Client: The target is DNA-processing protein DprA from Secundilactobacillus: MSIVDPEYPEMLKESFQPPIGLFYRGNIALLTATHLLAVIGTRTPTAYAYDCLEALLPEVVADQVVVVSGLARGIDSMSHRLTLNLGGHSIGVIGTGLDVTYPRENARLQDYMATHELVLSEYPRDAYGQKFHFVERNRIIAGLVETLLVIEAKKKKWDLDYCKPSAPK

The starting minibinder is: GPNIYSIGGDDASAYFRRTLRRIARIIRENADDPERGLRELEEVYDDVLRDYPEMPDLDDEALILLAIIFFALNVYKREINQ

Predicted starting complex, target first:
Amino acid sequence: MSIVDPEYPEMLKESFQPPIGLFYRGNIALLTATHLLAVIGTRTPTAYAYDCLEALLPEVVADQVVVVSGLARGIDSMSHRLTLNLGGHSIGVIGTGLDVTYPRENARLQDYMATHELVLSEYPRDAYGQKFHFVERNRIIAGLVETLLVIEAKKKKWDLDYCKPSAPK
Amino acid sequence: GPNIYSIGGDDASAYFRRTLRRIARIIRENADDPERGLRELEEVYDDVLRDYPEMPDLDDEALILLAIIFFALNVYKREINQ
């Protein structure tokens, strides 16, 4: 789709350096959902991060919020998988072409989402991931959403009762 | 202001934490001047790109920090366009 198509989200059109074109596979109607939430974080999460997401995402899914992430290792794939396991919907934005899987451990997840959810890429079908692609990809994630959740997952575990989101700062 | 939530990050580098405080200050101080807010965030964006020039293996902190900057830039760009 292109920036002049009616399916192109207004939020993204008004973002920093909006992509002129996006390739996609799956259900493009997910871009018209009332609420989109980005979830990003470390590629090396601890069990604490999973506990936090498991505490948070059920309410997100219950409110019919679509979870947007980058199909990267760690928080990205955790967020996708947990959202889908809860019966929610998710959008993946990748730094490769749609026929390229990176990382390989997410091949099944990417394939499932390309079939039943939505996967977006700014890059040609066979493009390998260049390092700057993941920076560029993150601008699209940030441009699609009204709310950004960052899970750093490096916090020391003192007490699981403190596994709740912080207020915005 | 932007709807950004954060969980964890106690192990983040001093640079990461200092830059987040810089972003938060810019947002707080330019609530009534989105054009100045945009310019100041673009300076942070340029500084982060310069400070991470050798990212042959993209750093988690750099990727996360730039995503936060993009999100904050979007808030100001949308306010300017309204």

Consultant: All structures and binding outcomes here are computed predictions, not measurements.

Client: In the first trial, what happens to binding if we go with Tyr5 to Pro?

Consultant: Predicted binding gets weaker. Tyr5, in the binder's strand, lies against target Thr147 and Pro168 and pairs its backbone with Leu148 and Val150. Proline keeps none of this, the binder shifts, and its Asn3 and Ile4 lose target Leu148. Proline's rigid ring and missing amide hydrogen probably suit a strand poorly.

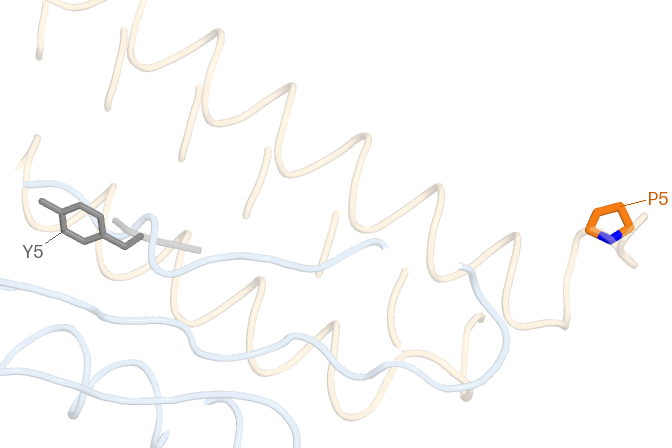
Tyr5 to Pro, with the old binder overlaid on the new pose, has the old side chain gray and the new orange; target residues, blue elsewhere, are too distant to draw. Only one of the repeated predictions is pictured each time, with dashes for its possible hydrogen bonds; only those that persist from model to model count as bonds in the text.

Client: Is complex formation favoured or disfavoured by Leu58 to Ala?

Consultant: Neither, in the model. This loop residue gives up contact with target Lys131 and a backbone hydrogen bond to Arg43, so both seem dispensable. The parent sequence stays.

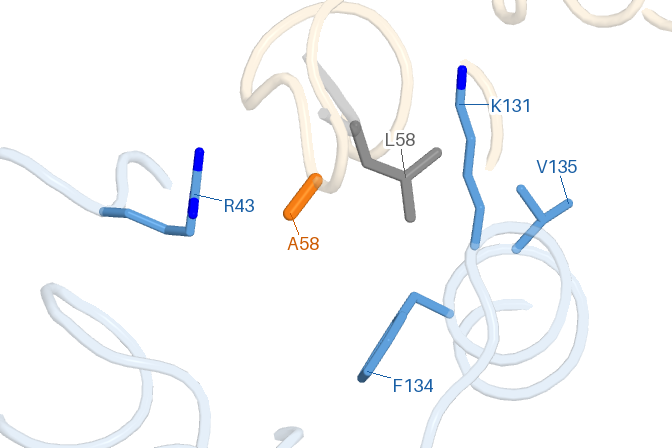
Leu58 to Ala, with target Arg43, Lys131, Phe134 and Val135.

Client: Is Asp11 to Trp bad news for binding?

Consultant: Yes, according to the prediction. The loop's contact moves from target Lys154 to Ala153. A small acid may suit that lysine's surroundings better than a bulky ring.

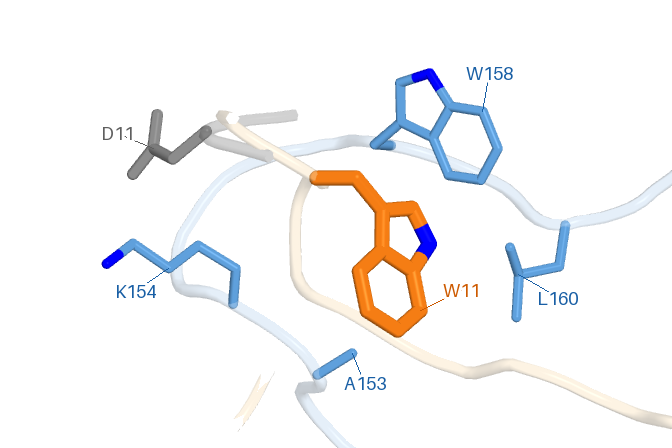
Asp11 to Trp, overlaid, with target Ala153, Lys154, Trp158 and Leu160.

Client: Sort Pro56 to Ala: stronger binder, weaker binder, or no change?

Consultant: No change predicted, so it isn't kept. Proline only grazes target Lys131, and alanine has no lasting contact. Elsewhere the binder gains target Ala153, and its Glu61 replaces its Asp11 against target Lys154.

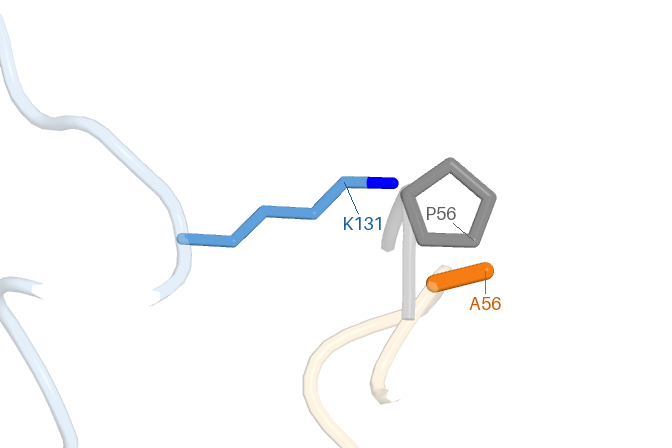
Pro56 to Ala, with target Lys131.

Client: What would you expect Tyr45 to Arg plus Phe71 to Val to do to binding?

Consultant: Probably strengthen it. In the binder's third helix, Phe71 spans target Val145 through Leu148, whereas valine sits against Ala142 and Leu148. Binder Ile64 gains target Ile40 and Val150, suggesting the helix settles more snugly, though binder Asp11 and Leu73 lose contacts. In the second helix, Arg45 brushes target Phe16, where tyrosine has no steady partner. Neither mutation can be credited alone; both enter the parent sequence.

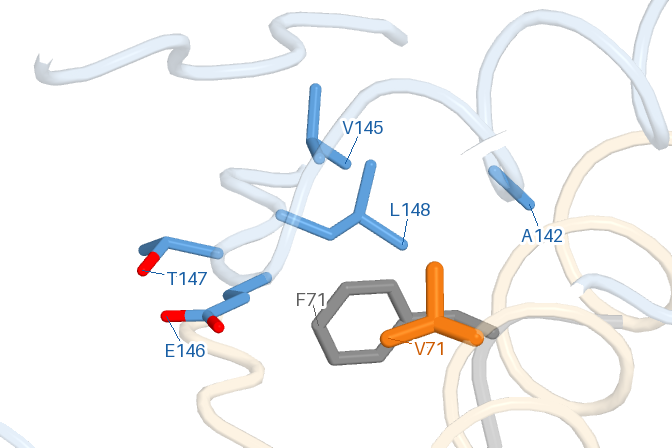
Phe71 to Val, with target Ala142 and Val145 through Leu148.

Client: What happens with Tyr5 to Asp plus Pro53 to Asp?

Consultant: Predicted binding is roughly unchanged, and neither is kept. Binder position 53, in the second helix, skims target Lys131 either way. Asp5 loses target Thr147 and the backbone pairing with Leu148 and Val150, and its strand neighbours let go as the binder moves. The contacts don't explain why this is tolerated, and they caution against blaming lost pairing alone for the proline result.

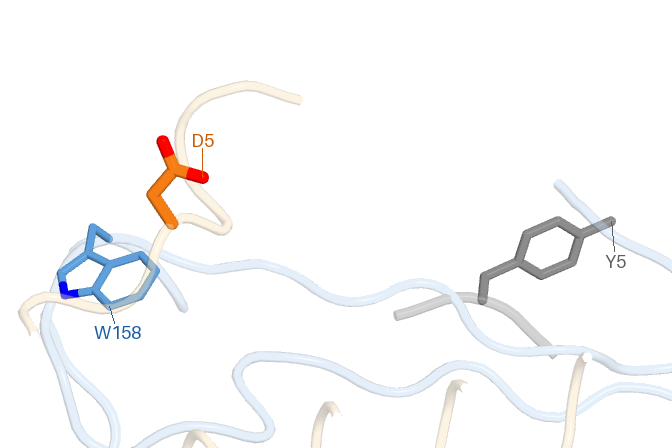
Tyr5 to Asp, overlaid, with target Trp158.

Client: Is the complex favoured or disfavoured by Asp57 to Trp plus Arg78 to Lys?

Consultant: Disfavoured, as modelled. Loop position 57 loses faint contacts with target Arg43 and Lys131. Position 78, in the third helix, trades packing and a hydrogen bond at target Met11 for a salt bridge with Glu146, and the binder repositions. Either mutation could be responsible.

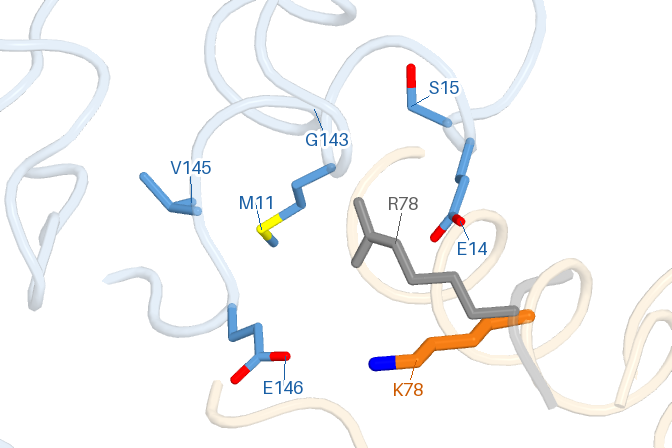
Arg78 to Lys, with target residues including Met11, Glu14 and Glu146.

Client: Is Ser6 to Val bad news?

Consultant: No, it's predicted to be good news. Serine hardly reaches target Val150; valine rests against it and makes a backbone hydrogen bond to Ser166. The binder shifts, its Gly9 and Asp11 bonding to the backbone of target Glu152 and Lys154, while its Ile7 loses target Cys52 and Ile151. Valine's greasy surface and preference for strands plausibly both help. It joins the parent sequence.

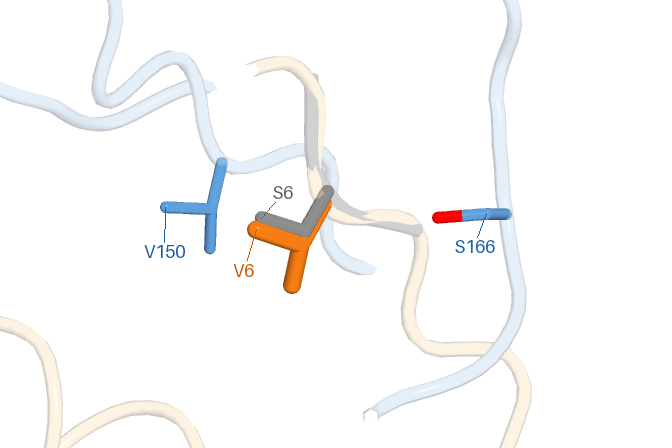
Ser6 to Val, with target Val150 and Ser166.

Client: Which bin for Leu49 to Tyr: stronger, weaker, or no change?

Consultant: Weaker, by prediction. Both residues meet target Val135 from the second helix, but binder Phe70 loses that valine and binder Ile64 loses target Ile40. The larger ring may disturb nearby packing, outweighing new polar contacts elsewhere.

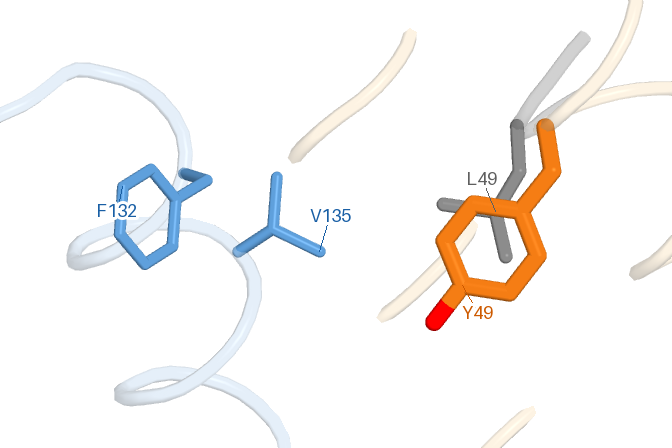
Leu49 to Tyr, with target Phe132 and Val135.

Client: What should I expect Pro56 to Glu to do to binding?

Consultant: Probably weaken it. Glutamate reaches target Lys131, which proline here doesn't, but binder Gly9 and Asp11 lose their hydrogen bonds to target Glu152, Lys154 and Lys155. Since alanine is tolerated in an earlier parent sequence, those distant losses may matter more than removing proline.

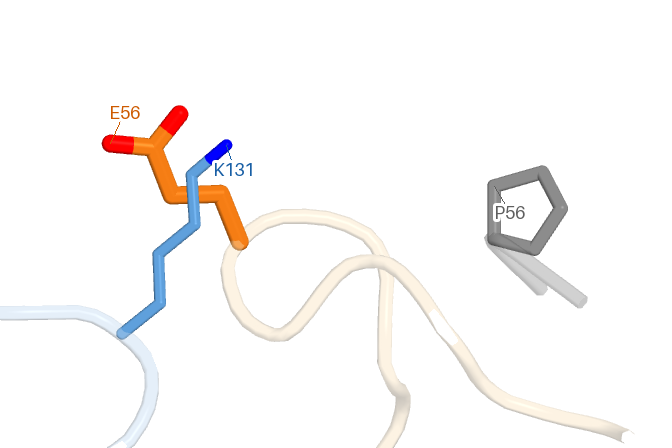
Pro56 to Glu, overlaid, with target Lys131.

Client: What happens if we go with Asp11 to His and Glu61 to Lys?

Consultant: Modelled binding gets weaker. Position 61, in the third helix, swaps a salt bridge with target Lys154 for one with Glu152, relieving a like-charge pairing. However, His11 loses aspartate's hydrogen bonds to the backbone of target Lys154 and Lys155, and binder Gly9 and Asp60 also lose hydrogen bonds. With the tryptophan result, this suggests a preference for Asp11, though this trial doesn't isolate it.

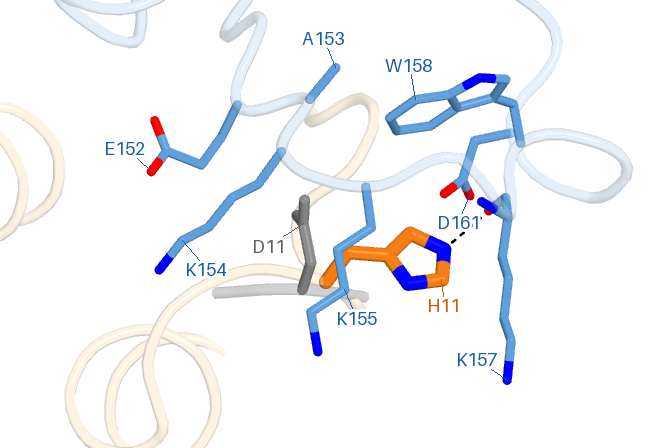
Asp11 to His, with target residues including Glu152, Lys154 and Lys155.

Client: Do Tyr5 to Pro and Phe70 to Met favour or disfavour the complex?

Consultant: They are predicted to disfavour it. Pro5 touches target Leu149 and stays paired with Val150, but not Leu148. In the third helix, Met70 retains target Arg139 while losing the ring's contacts with Val135 and Asn138. The binder also shifts, loosening its Gly9 and Asp11. Both mutations may contribute.

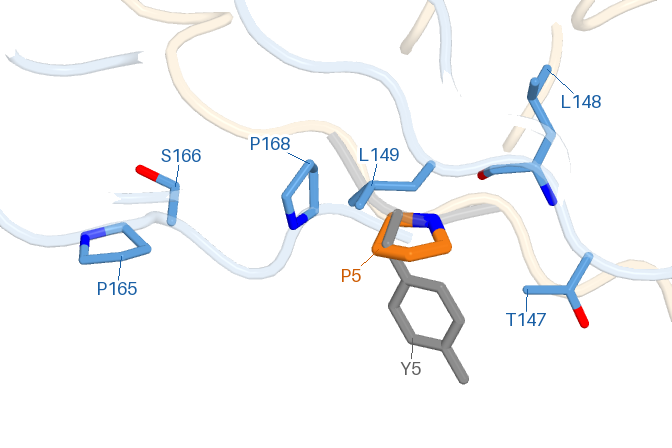
Tyr5 to Pro, with target residues including Thr147, Leu148, Leu149 and Pro165.

Client: Is Tyr52 to Ile with Leu58 to Val bad news?

Consultant: Yes, for computed binding. Tyr52, in the second helix, leans on target Lys131 and Val135; isoleucine scarcely reaches the latter. Val58 adds a backbone hydrogen bond to target Arg43, but binder Gly9 and Asp11 lose theirs. Given the earlier tolerance for Ala58, losing the ring seems the likelier cause.

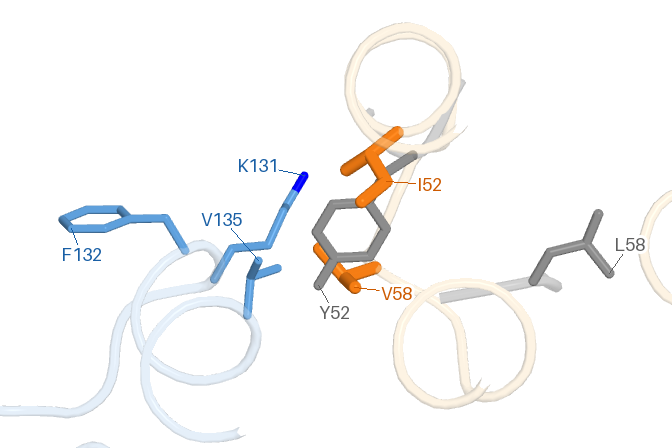
Tyr52 to Ile and Leu58 to Val, with target Lys131, Phe132 and Val135.

Client: Sort Asn74 to Ser plus Arg78 to Ile: stronger, weaker, or no change?

Consultant: A weaker binder is predicted. Ser74 keeps target Ser15 and the hydrogen bond to target Phe16's backbone, but loses the one to Ala142, perhaps being too short to bridge them. Position 78 moves from target Met11 to Glu14, and binder Gly9 and Asp11 again lose hydrogen bonds. The two effects can't be separated.

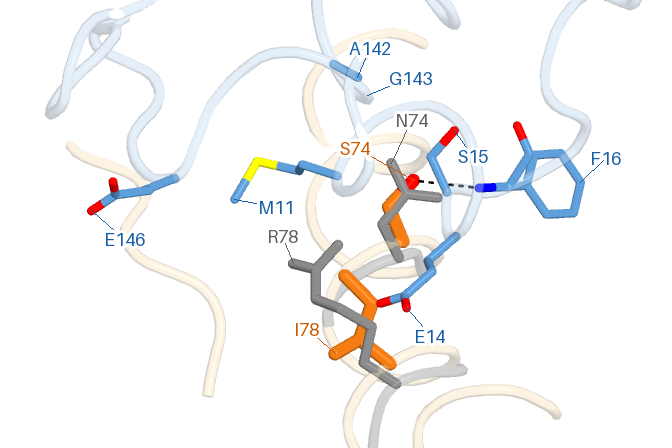
Asn74 to Ser and Arg78 to Ile, with target residues including Met11, Glu14, Phe16 and Ala142.

Client: What would you expect Asp57 to Glu to do to binding, if anything?

Consultant: Probably nothing. Neither acid holds the target steadily from this loop, and binder Asp60 loses its hydrogen bond to target Thr42 without evident cost. The parent sequence stays.

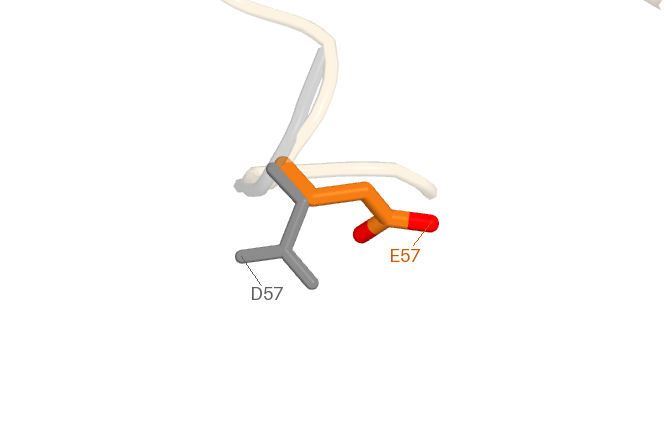
Asp57 to Glu, with no target residue near enough to draw.

Client: Which design comes out best overall?

Consultant: The one carrying Ser6 to Val, Tyr45 to Arg and Phe71 to Val, with a confidently modelled interface and better predicted binding than the start: GPNIYVIGGDDASAYFRRTLRRIARIIRENADDPERGLRELEEVRDDVLRDYPEMPDLDDEALILLAIIFVALNVYKREINQ

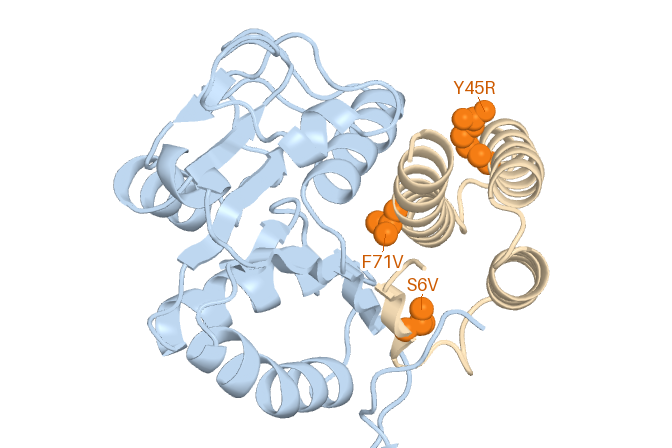
The final complex, with the target pale blue, the binder pale orange and side chains that differ from the start as orange spheres.

Client: What does this target want from a binder?

Consultant: The predictions favour a strand, binder positions 3 to 7, paired with target Leu148 through Glu152, with valine at 6. After it, Gly9 and a small acid at 11 hold the target backbone at Glu152, Lys154 and Lys155.

On the helices, they favour leucine at 49 and aromatics at 52 and 70 around target Val135, and compact valine at 71, tried only alongside Arg45. Binder Asn74 bridges target backbone groups, and Arg78 reaches target Met11. Binder Asp60 pairs with target Arg43, while binder Leu63 and Ile64 supply hydrophobic packing, though no trial varies these three.

The predictions argue against proline at 5, rings at 11 or 49, and glutamate at 56. A new salt bridge is no guarantee of improvement when existing packing or hydrogen bonds are lost with it.